The target is an AT-hook motif nuclear-localized protein from the legume tribe Trifolieae, possibly a single domain of it.

Target sequence: MLEATSTYALIFVADECIAETDGGNMTPYMLIVNPREDVVRKLFAFMEKVPQENVCILSACGTVSSLTLCEPDVSNGFSRHEGHFDILSLSGPCTITGGAAGGSQRKIGMLSVSLAQPDGKVFGGRVDNLLIAATTVKVRIFF

The site consists mostly of beta strands, bordered by loops and a helix, and it mixes hydrophobic, polar and charged residues. The binder is a helical miniprotein of 63 residues.

Starting sequence: MSEHNKRIIEALEQVIDDGEQFERIVEKYSKGPITEENLEAIKLAFKMFKRAVKYFLRVLREN

Co-folded model of the target and the binder:
């Protein structure tokens, strides 16, 4: 009955991302991700083009078919999810991590997602390195 | 067109998109029994719509 509390926590993270940015001085951008493309790769490409080290995700709409989520208690651990999931929220701040020393691979970090399964069950977490669009995904970015 | 006008239009388009998402989520989960899980998906979709409206108002107030 009270499990609604965890869903409200996900909404709170999205609101905090907006509050942490200066709304008056930021530039909006809409990133369009076509079916079968990877939202993570498209975000990475965008972030490489801007001087900011992180960006704020305002919203995302669409569905995804495949993703990986970070496992919080396991270094470099992840879980894989396959299906057809509606995006309920996608939030930042979104950063690029890793790769700073010695040519390590760079990765998107600090990107959180909330998804609905076909039966309406909500799940989510921090995106690891994969988020495949099933339909066109619109991601609204503020930087 | 000014950059501020572009921001106003983009903020309003976000409101429209999030409203359409809310409608889709409601339509999807109203076909069967309402559970605590699908009710939470509906509530989350509505909160994202409200957030888009708040952002739109912020953009309007800035200039």
């Amino acid at each position: 009955m009270l499990e609604a509390t965890s869903t409200y926590a996900l909404i709170f993270v999205a609101d905090e991302c907006i509050a942490e940015t200066d709304g008056g001085n930021m530039t909006p951008y809409m990133l369009i991700v076509n079916p079968r493309e990877d939202v993570v790769r498209k975000l990475f490409a965008f972030m490489e083009k801007v001087p900011q080290e992180n960006v704020c995700i305002l919203s995302a709409c669409g569905t995804v078919s495949s993703l990986t989520l970070c496992e919080p208690d396991v270094s470099n651990g992840f879980s894989r999810h396959e299906g057809h999931f509606d995006i309920l929220s996608l939030s930042g701040p979104c950063t690029i991590t890793g790769g700073a020393a010695g040519g390590s691979q760079r990765k998107i970090g600090m990107l959180s997602v909330s998804l609905a399964q076909p039966d309406g069950k909500v799940f989510g977490g921090r995106v690891d390195n994969l988020l495949i669009a099933a339909t066109t995904v619109k991601v609204r970015i503020f930087f | 067109m000014s950059e501020h006008n572009k921001r106003i239009i983009e903020a309003l388009e976000q409101v429209i998109d999030d409203g359409e998402q809310f409608e889709r989520i409601v339509e999807k989960y109203s076909k069967g029994p309402i559970t605590e899980e699908n009710l939470e998906a509906i509530k989350l979709a509505f909160k994202m719509f409200k957030r888009a409206v708040k952002y739109f108002l912020r953009v309007l107030r800035e200039n």

All structures and binding outcomes here are computed predictions, not measurements.

## Variant 1

The starting design is the current lead, and it has no reliable placement on the target. What does D17->E + D18->M do in its first helix?

Predicted binding stays about the same, and neither change is kept. The binder still lacks a dependable position, so there are no contacts to interpret.

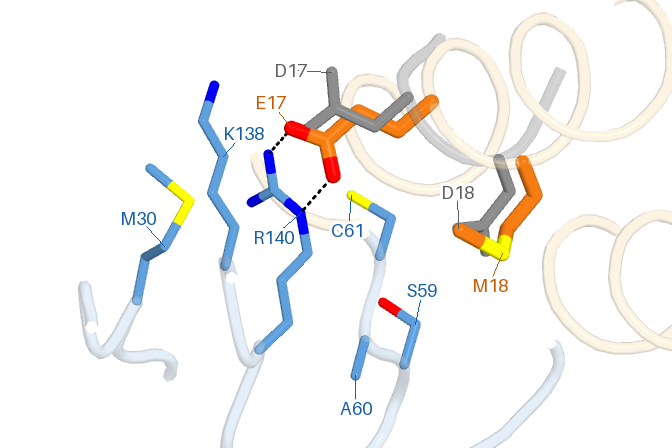
D17->E + D18->M near target S59, K138 and R140, with old side chains gray, new ones orange and target residues blue. Each close-up shows one of several predicted models, with close polar atoms joined by dashes; the discussion ignores those that don't recur across predictions.

## Variant 2

Binder E10, also in the first helix, has no defined partner yet. What follows from E10->F?

The modelled interaction gets much stronger, and this variant becomes the current lead. F10 rests against target P28, Y29, L58 and R140. A phenyl ring can cover nonpolar surface, including an arginine's stem, without the cost of burying a charge, so it probably anchors the helix.

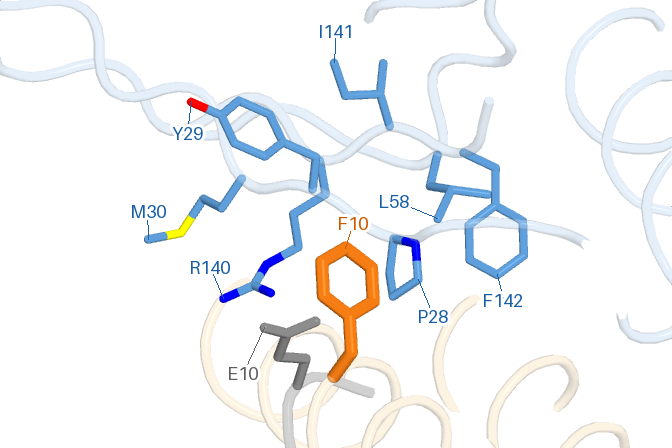
E10->F with target P28, Y29, L58 and R140.

## Variant 3

Binder D17 now forms salt bridges with target K138 and R140. How does D17->Q fare?

It is predicted to impair binding, so D17 stays. Q17 touches target C61 and hydrogen-bonds to R140, but a neutral amide probably cannot replace the attraction between an acid and this basic patch.

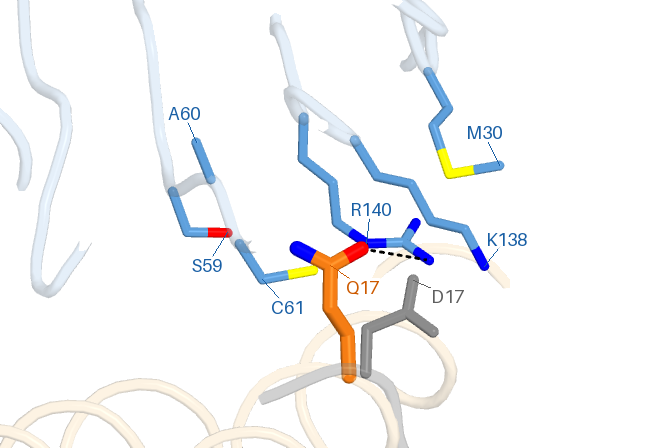
D17->Q with target C61, K138 and R140.

## Variant 4

Binder F10 lies on target P28, Y29, L58 and R140, while Y55, in the binder's second helix, also meets L58. What happens with F10->Y + Y55->V?

The modelled interaction gets weaker, and the pair is dropped. Y10 hydrogen-bonds to the target's M30 backbone but leaves L58 and R140, while V55 touches target L58 and F142. The added hydroxyl may shift the anchoring ring, though the smaller residue at 55 could also be responsible.

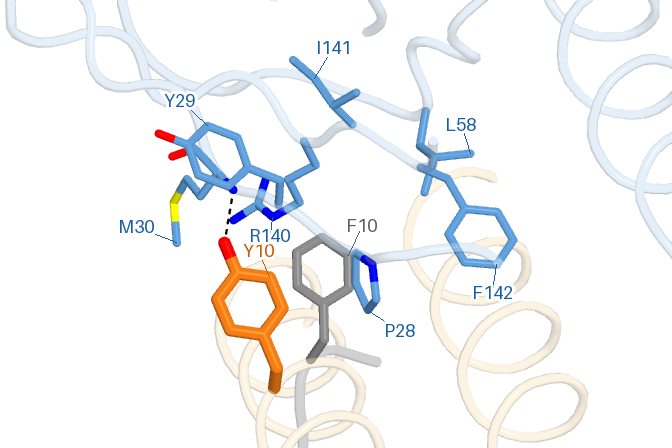
F10->Y with target P28, Y29, M30 and R140.

## Variant 5

First-helix I25 contacts target D86 and L88, and second-helix L44 contacts target T7, I11 and L88. What is the effect of I25->P + L44->M?

Together they are predicted to impair binding, and neither is retained. P25 has no lasting target contact, and M44 keeps target L88 but trades T7 and I11 for S114. Proline may distort the helix as well as removing packing, but the two changes cannot be separated.

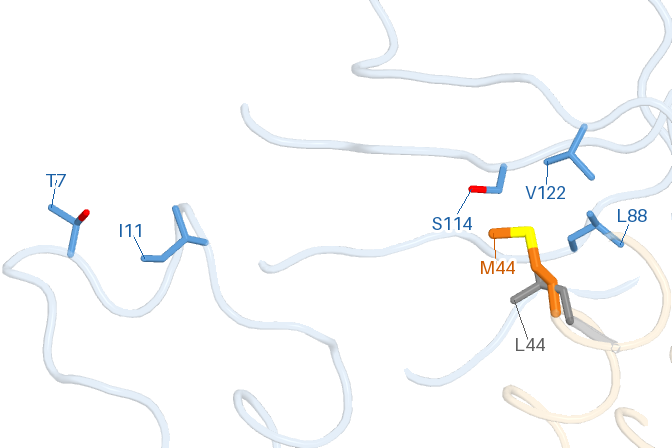
L44->M with target T7, I11, L88 and S114.

## Variant 6

First-helix E13 grazes target R140. Second-helix R51 forms a salt bridge with target D15 and a hydrogen bond to the L58 backbone. What comes of E13->V + R51->M?

The modelled interaction gets much weaker, so the current lead stands. V13 only brushes target M30 and R140, while M51 lies against target I11, A14 and D15. Leaving D15 without a polar partner is a plausible cost, although V13 may contribute.

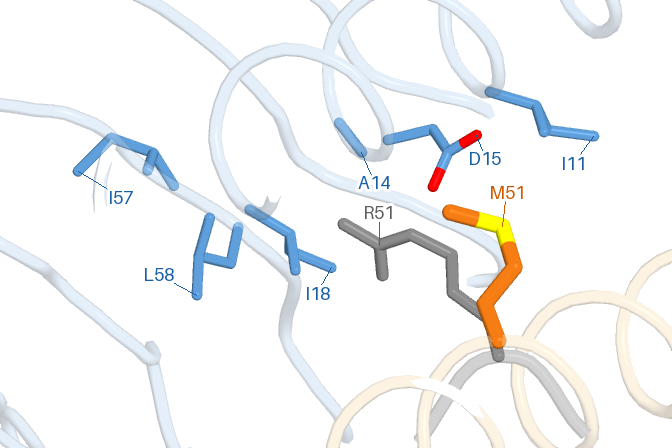
R51->M with target I11, A14, D15 and L58.

## Variant 7

Second-helix N38 just reaches the target loop at D119 and G120. Does the extra methylene of N38->Q matter?

Predicted binding is essentially unchanged, and the variant is set aside. Q38 sits more fully against that loop, but binder I25 and A41 lose contact with target L88, which may cancel the gain.

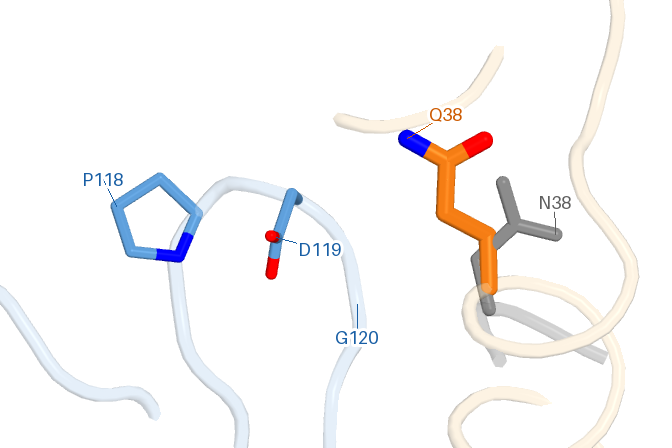
N38->Q with target P118, D119 and G120.

## Variant 8

Second-helix K47 leans on target I11. What does K47->R do?

The modelled interaction holds steady, and K47 remains. R47 makes the same contact, probably because either side chain offers the isoleucine a similar hydrocarbon stem.

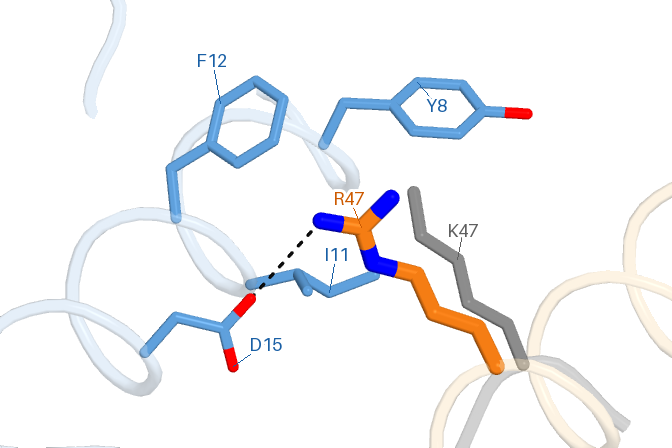
K47->R with target Y8, I11, F12 and D15.

## Variant 9

Binder Y29, in the first helix, hydrogen-bonds to the target's Q117 backbone and covers D119 and G120. Second-helix E37 touches target K121. How does Y29->A + E37->R turn out?

The pair is predicted to impair binding and is discarded. A29 makes no consistent contact. R37 gains a salt bridge with target D119 but brings its positive charge close to K121. The missing ring, the repulsion or both could explain the loss.

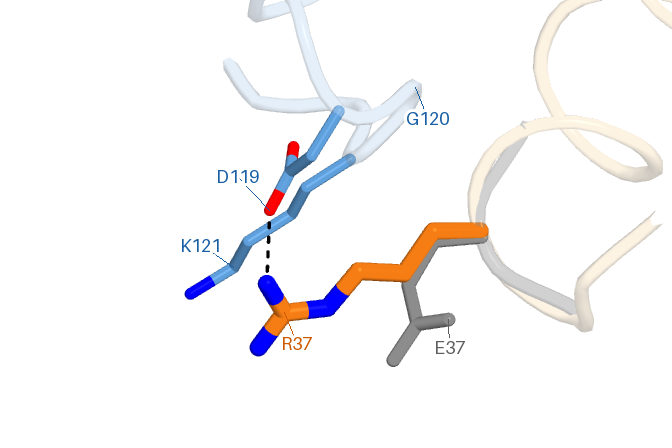
E37->R with target D119, G120 and K121.

## Variant 10

In the binder's second helix, N38 skims target D119 and G120, and M48 rests on target S89. What results from N38->Q + M48->Q?

The pair is predicted to improve binding and joins F10 in the current lead. Q38 hydrogen-bonds to the target's D119 backbone, while Q48 touches target S59 and bonds to the A60 backbone. Binder D18, Q21 and Y29 also gain hydrogen bonds, to target S59, G62 and G120 respectively.

Since N38->Q alone makes little difference, Q48 probably supplies the gain, by itself or in concert with Q38. Glutamine has roughly methionine's reach, but its amide can satisfy an exposed backbone group.

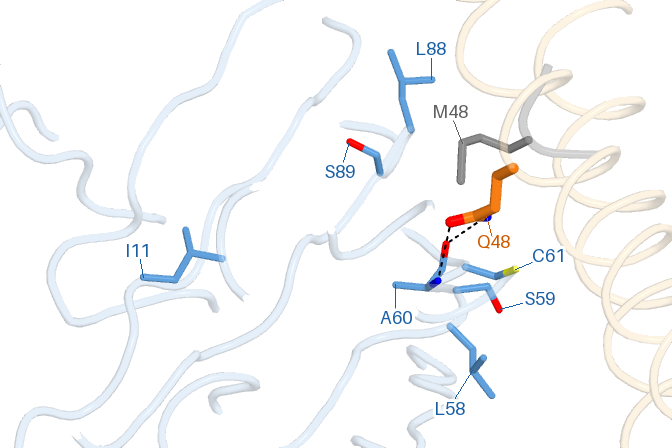
M48->Q with target S59, A60 and S89.

## Variant 11

Binder Y29 now lies over target D119 and G120 and bonds to the backbones of Q117 and G120. What happens with Y29->S?

The modelled interaction gets far weaker, and tyrosine stays. S29 has no stable target contact. Serine retains a hydroxyl, but it is presumably too short to deliver it to the loop, and like alanine it has no ring to lay there.

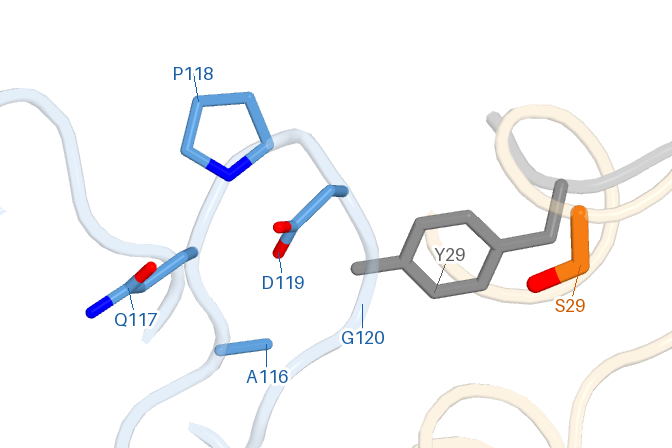
Y29->S with target Q117, D119 and G120.

## Variant 12

First-helix R7 makes only glancing contact with target P28. Does R7->N alter the picture?

Predicted binding hardly moves, and the change is not adopted. N7 meets P28 just as lightly, suggesting that this position contributes little.

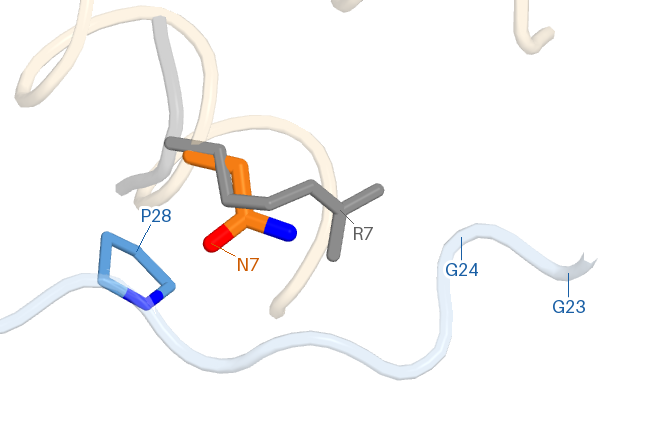
R7->N with target G23, G24 and P28.

## Variant 13

First-helix Q14 lies against target R140, while E62, in the binder's tail, has no regular partner. What does Q14->A + E62->Q bring?

The modelled interaction is about as strong as before, so the current lead stands. A14 still touches R140, and Q62 hydrogen-bonds to target D22 and meets G24. An exposed bond from a flexible tail may gain little over bonding to water.

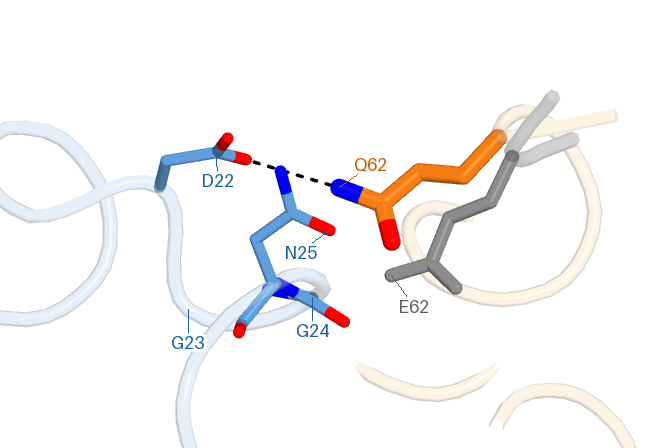
E62->Q with target D22 and G24.

## Variant 14

Binder I25 sits against target D86 and L88. How does the larger side chain of I25->F fare?

It is predicted to impair binding severely, and I25 is retained. F25 touches the same residues, but binder D18 and Y29 lose their hydrogen bonds to target S59 and G120, and binder E40 leaves target V122. The bulky ring may push the helices out of their fit.

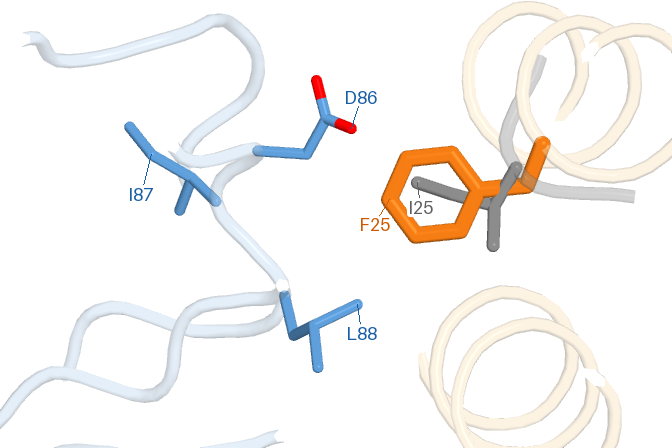
I25->F with target D86, I87 and L88.

## Variant 15

In the current lead, binder K47 has no persistent target contact. What does K47->R do in this setting?

Predicted binding is again level, and lysine stays. R47 reaches target I11, but that contact appears to be worth little.

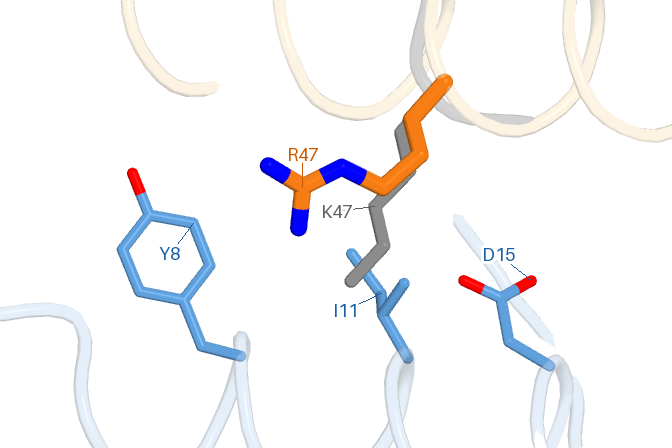
K47->R with target Y8, I11 and D15.

## Variant 16

Binder R7 still just brushes target P28. What about R7->Q?

The modelled interaction shows no real change, and R7 remains. Q7 has no sustained target contact, which supports the idea that position 7 is peripheral.

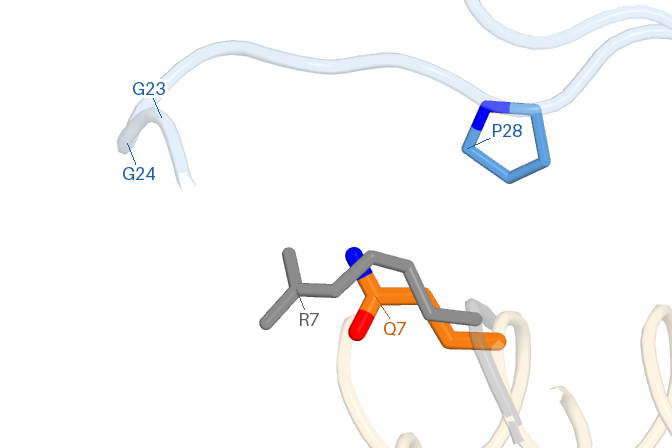
R7->Q with target G23, G24 and P28.

## Variant 17

Binder E62 has no settled contact with the target. Does E62->N make a difference?

Predicted binding is much the same, and the change is left out. N62 finds no steady partner either, so charge at this end of the binder seems unimportant.

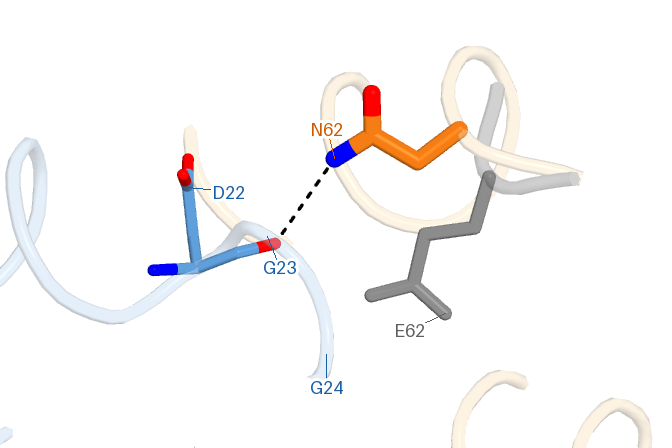
E62->N with target D22, G23 and G24.

## Variant 18

Binder Q14 touches target R140, and binder R51 forms a salt bridge with target D15. What follows from Q14->Y + R51->Q?

The modelled interaction stays comparable, and the current lead is kept. Y14 spreads over target L58, S59 and R140 and bonds to the L58 backbone, while Q51 hydrogen-bonds to D15. A neutral polar partner may be enough for D15, unlike the earlier methionine, or Y14 may offset a loss at 51.

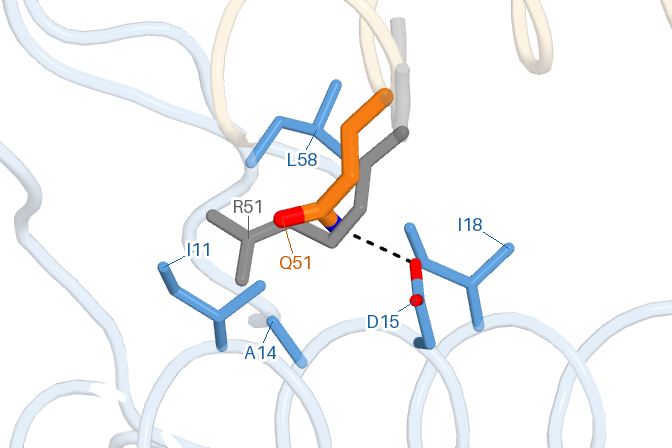
R51->Q with target D15, I18 and L58.

## Variant 19

With binder Q14 resting on target R140, what is the effect of Q14->T?

Predicted binding is about equal, and glutamine stays. T14 touches target L58 and R140 and hydrogen-bonds to the latter. The contacts do not explain why these additions bring no gain.

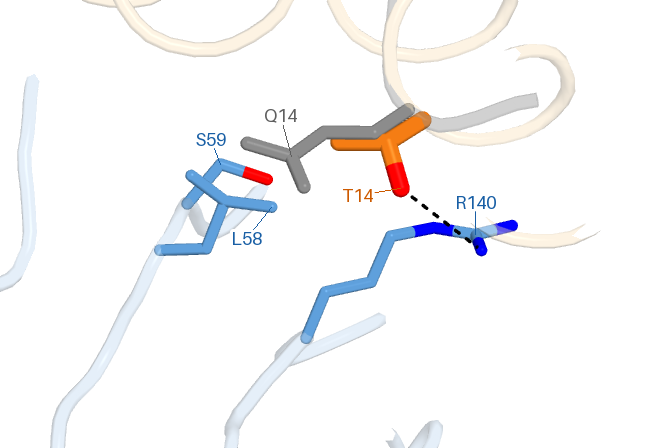
Q14->T with target L58, S59 and R140.

## What the predictions favor

The best design overall is variant 10, which carries E10->F + N38->Q + M48->Q. Its modelled interaction is much stronger than that of the starting design, and its interface is predicted with confidence.

Final sequence: MSEHNKRIIFALEQVIDDGEQFERIVEKYSKGPITEEQLEAIKLAFKQFKRAVKYFLRVLREN

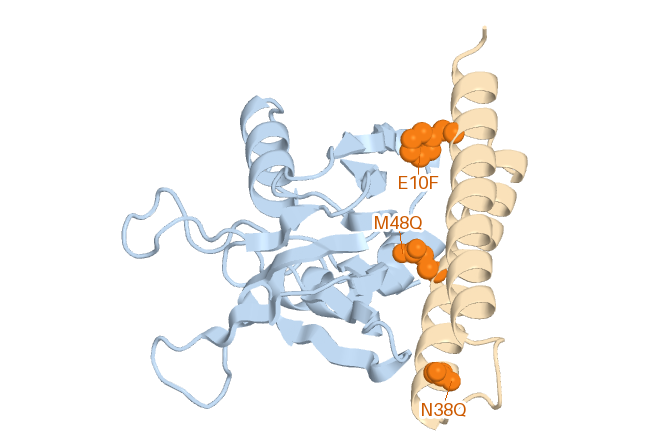
The final complex, with the target pale blue, the binder pale orange and the side chains changed from the start as orange spheres.

On the binder's first helix, the predictions favor phenylalanine at 10 against target P28, Y29, M30 and R140, and an acid at 17 facing target K138 and R140. They also favor a compact hydrophobic residue such as isoleucine at 25 over target L88, and a tyrosine at 29 that reaches the target backbone at Q117 and G120.

On the second helix, they favor glutamine at 48, together with glutamine at 38, for hydrogen bonds to the target backbone. Leucine at 44, glutamate at 37 and a polar partner for target D15 at 51 look worth keeping, though that evidence comes from paired changes. Binder positions 7, 14, 47 and 62 tolerate the substitutions tried, with no predicted gain.

The clearest things to avoid are a bulky ring at 25, a small residue at 29 and loss of the charge at 17. Proline at 25, tyrosine at 10, arginine at 37 and methionine at 51 are also suspect, but each appears only alongside another change.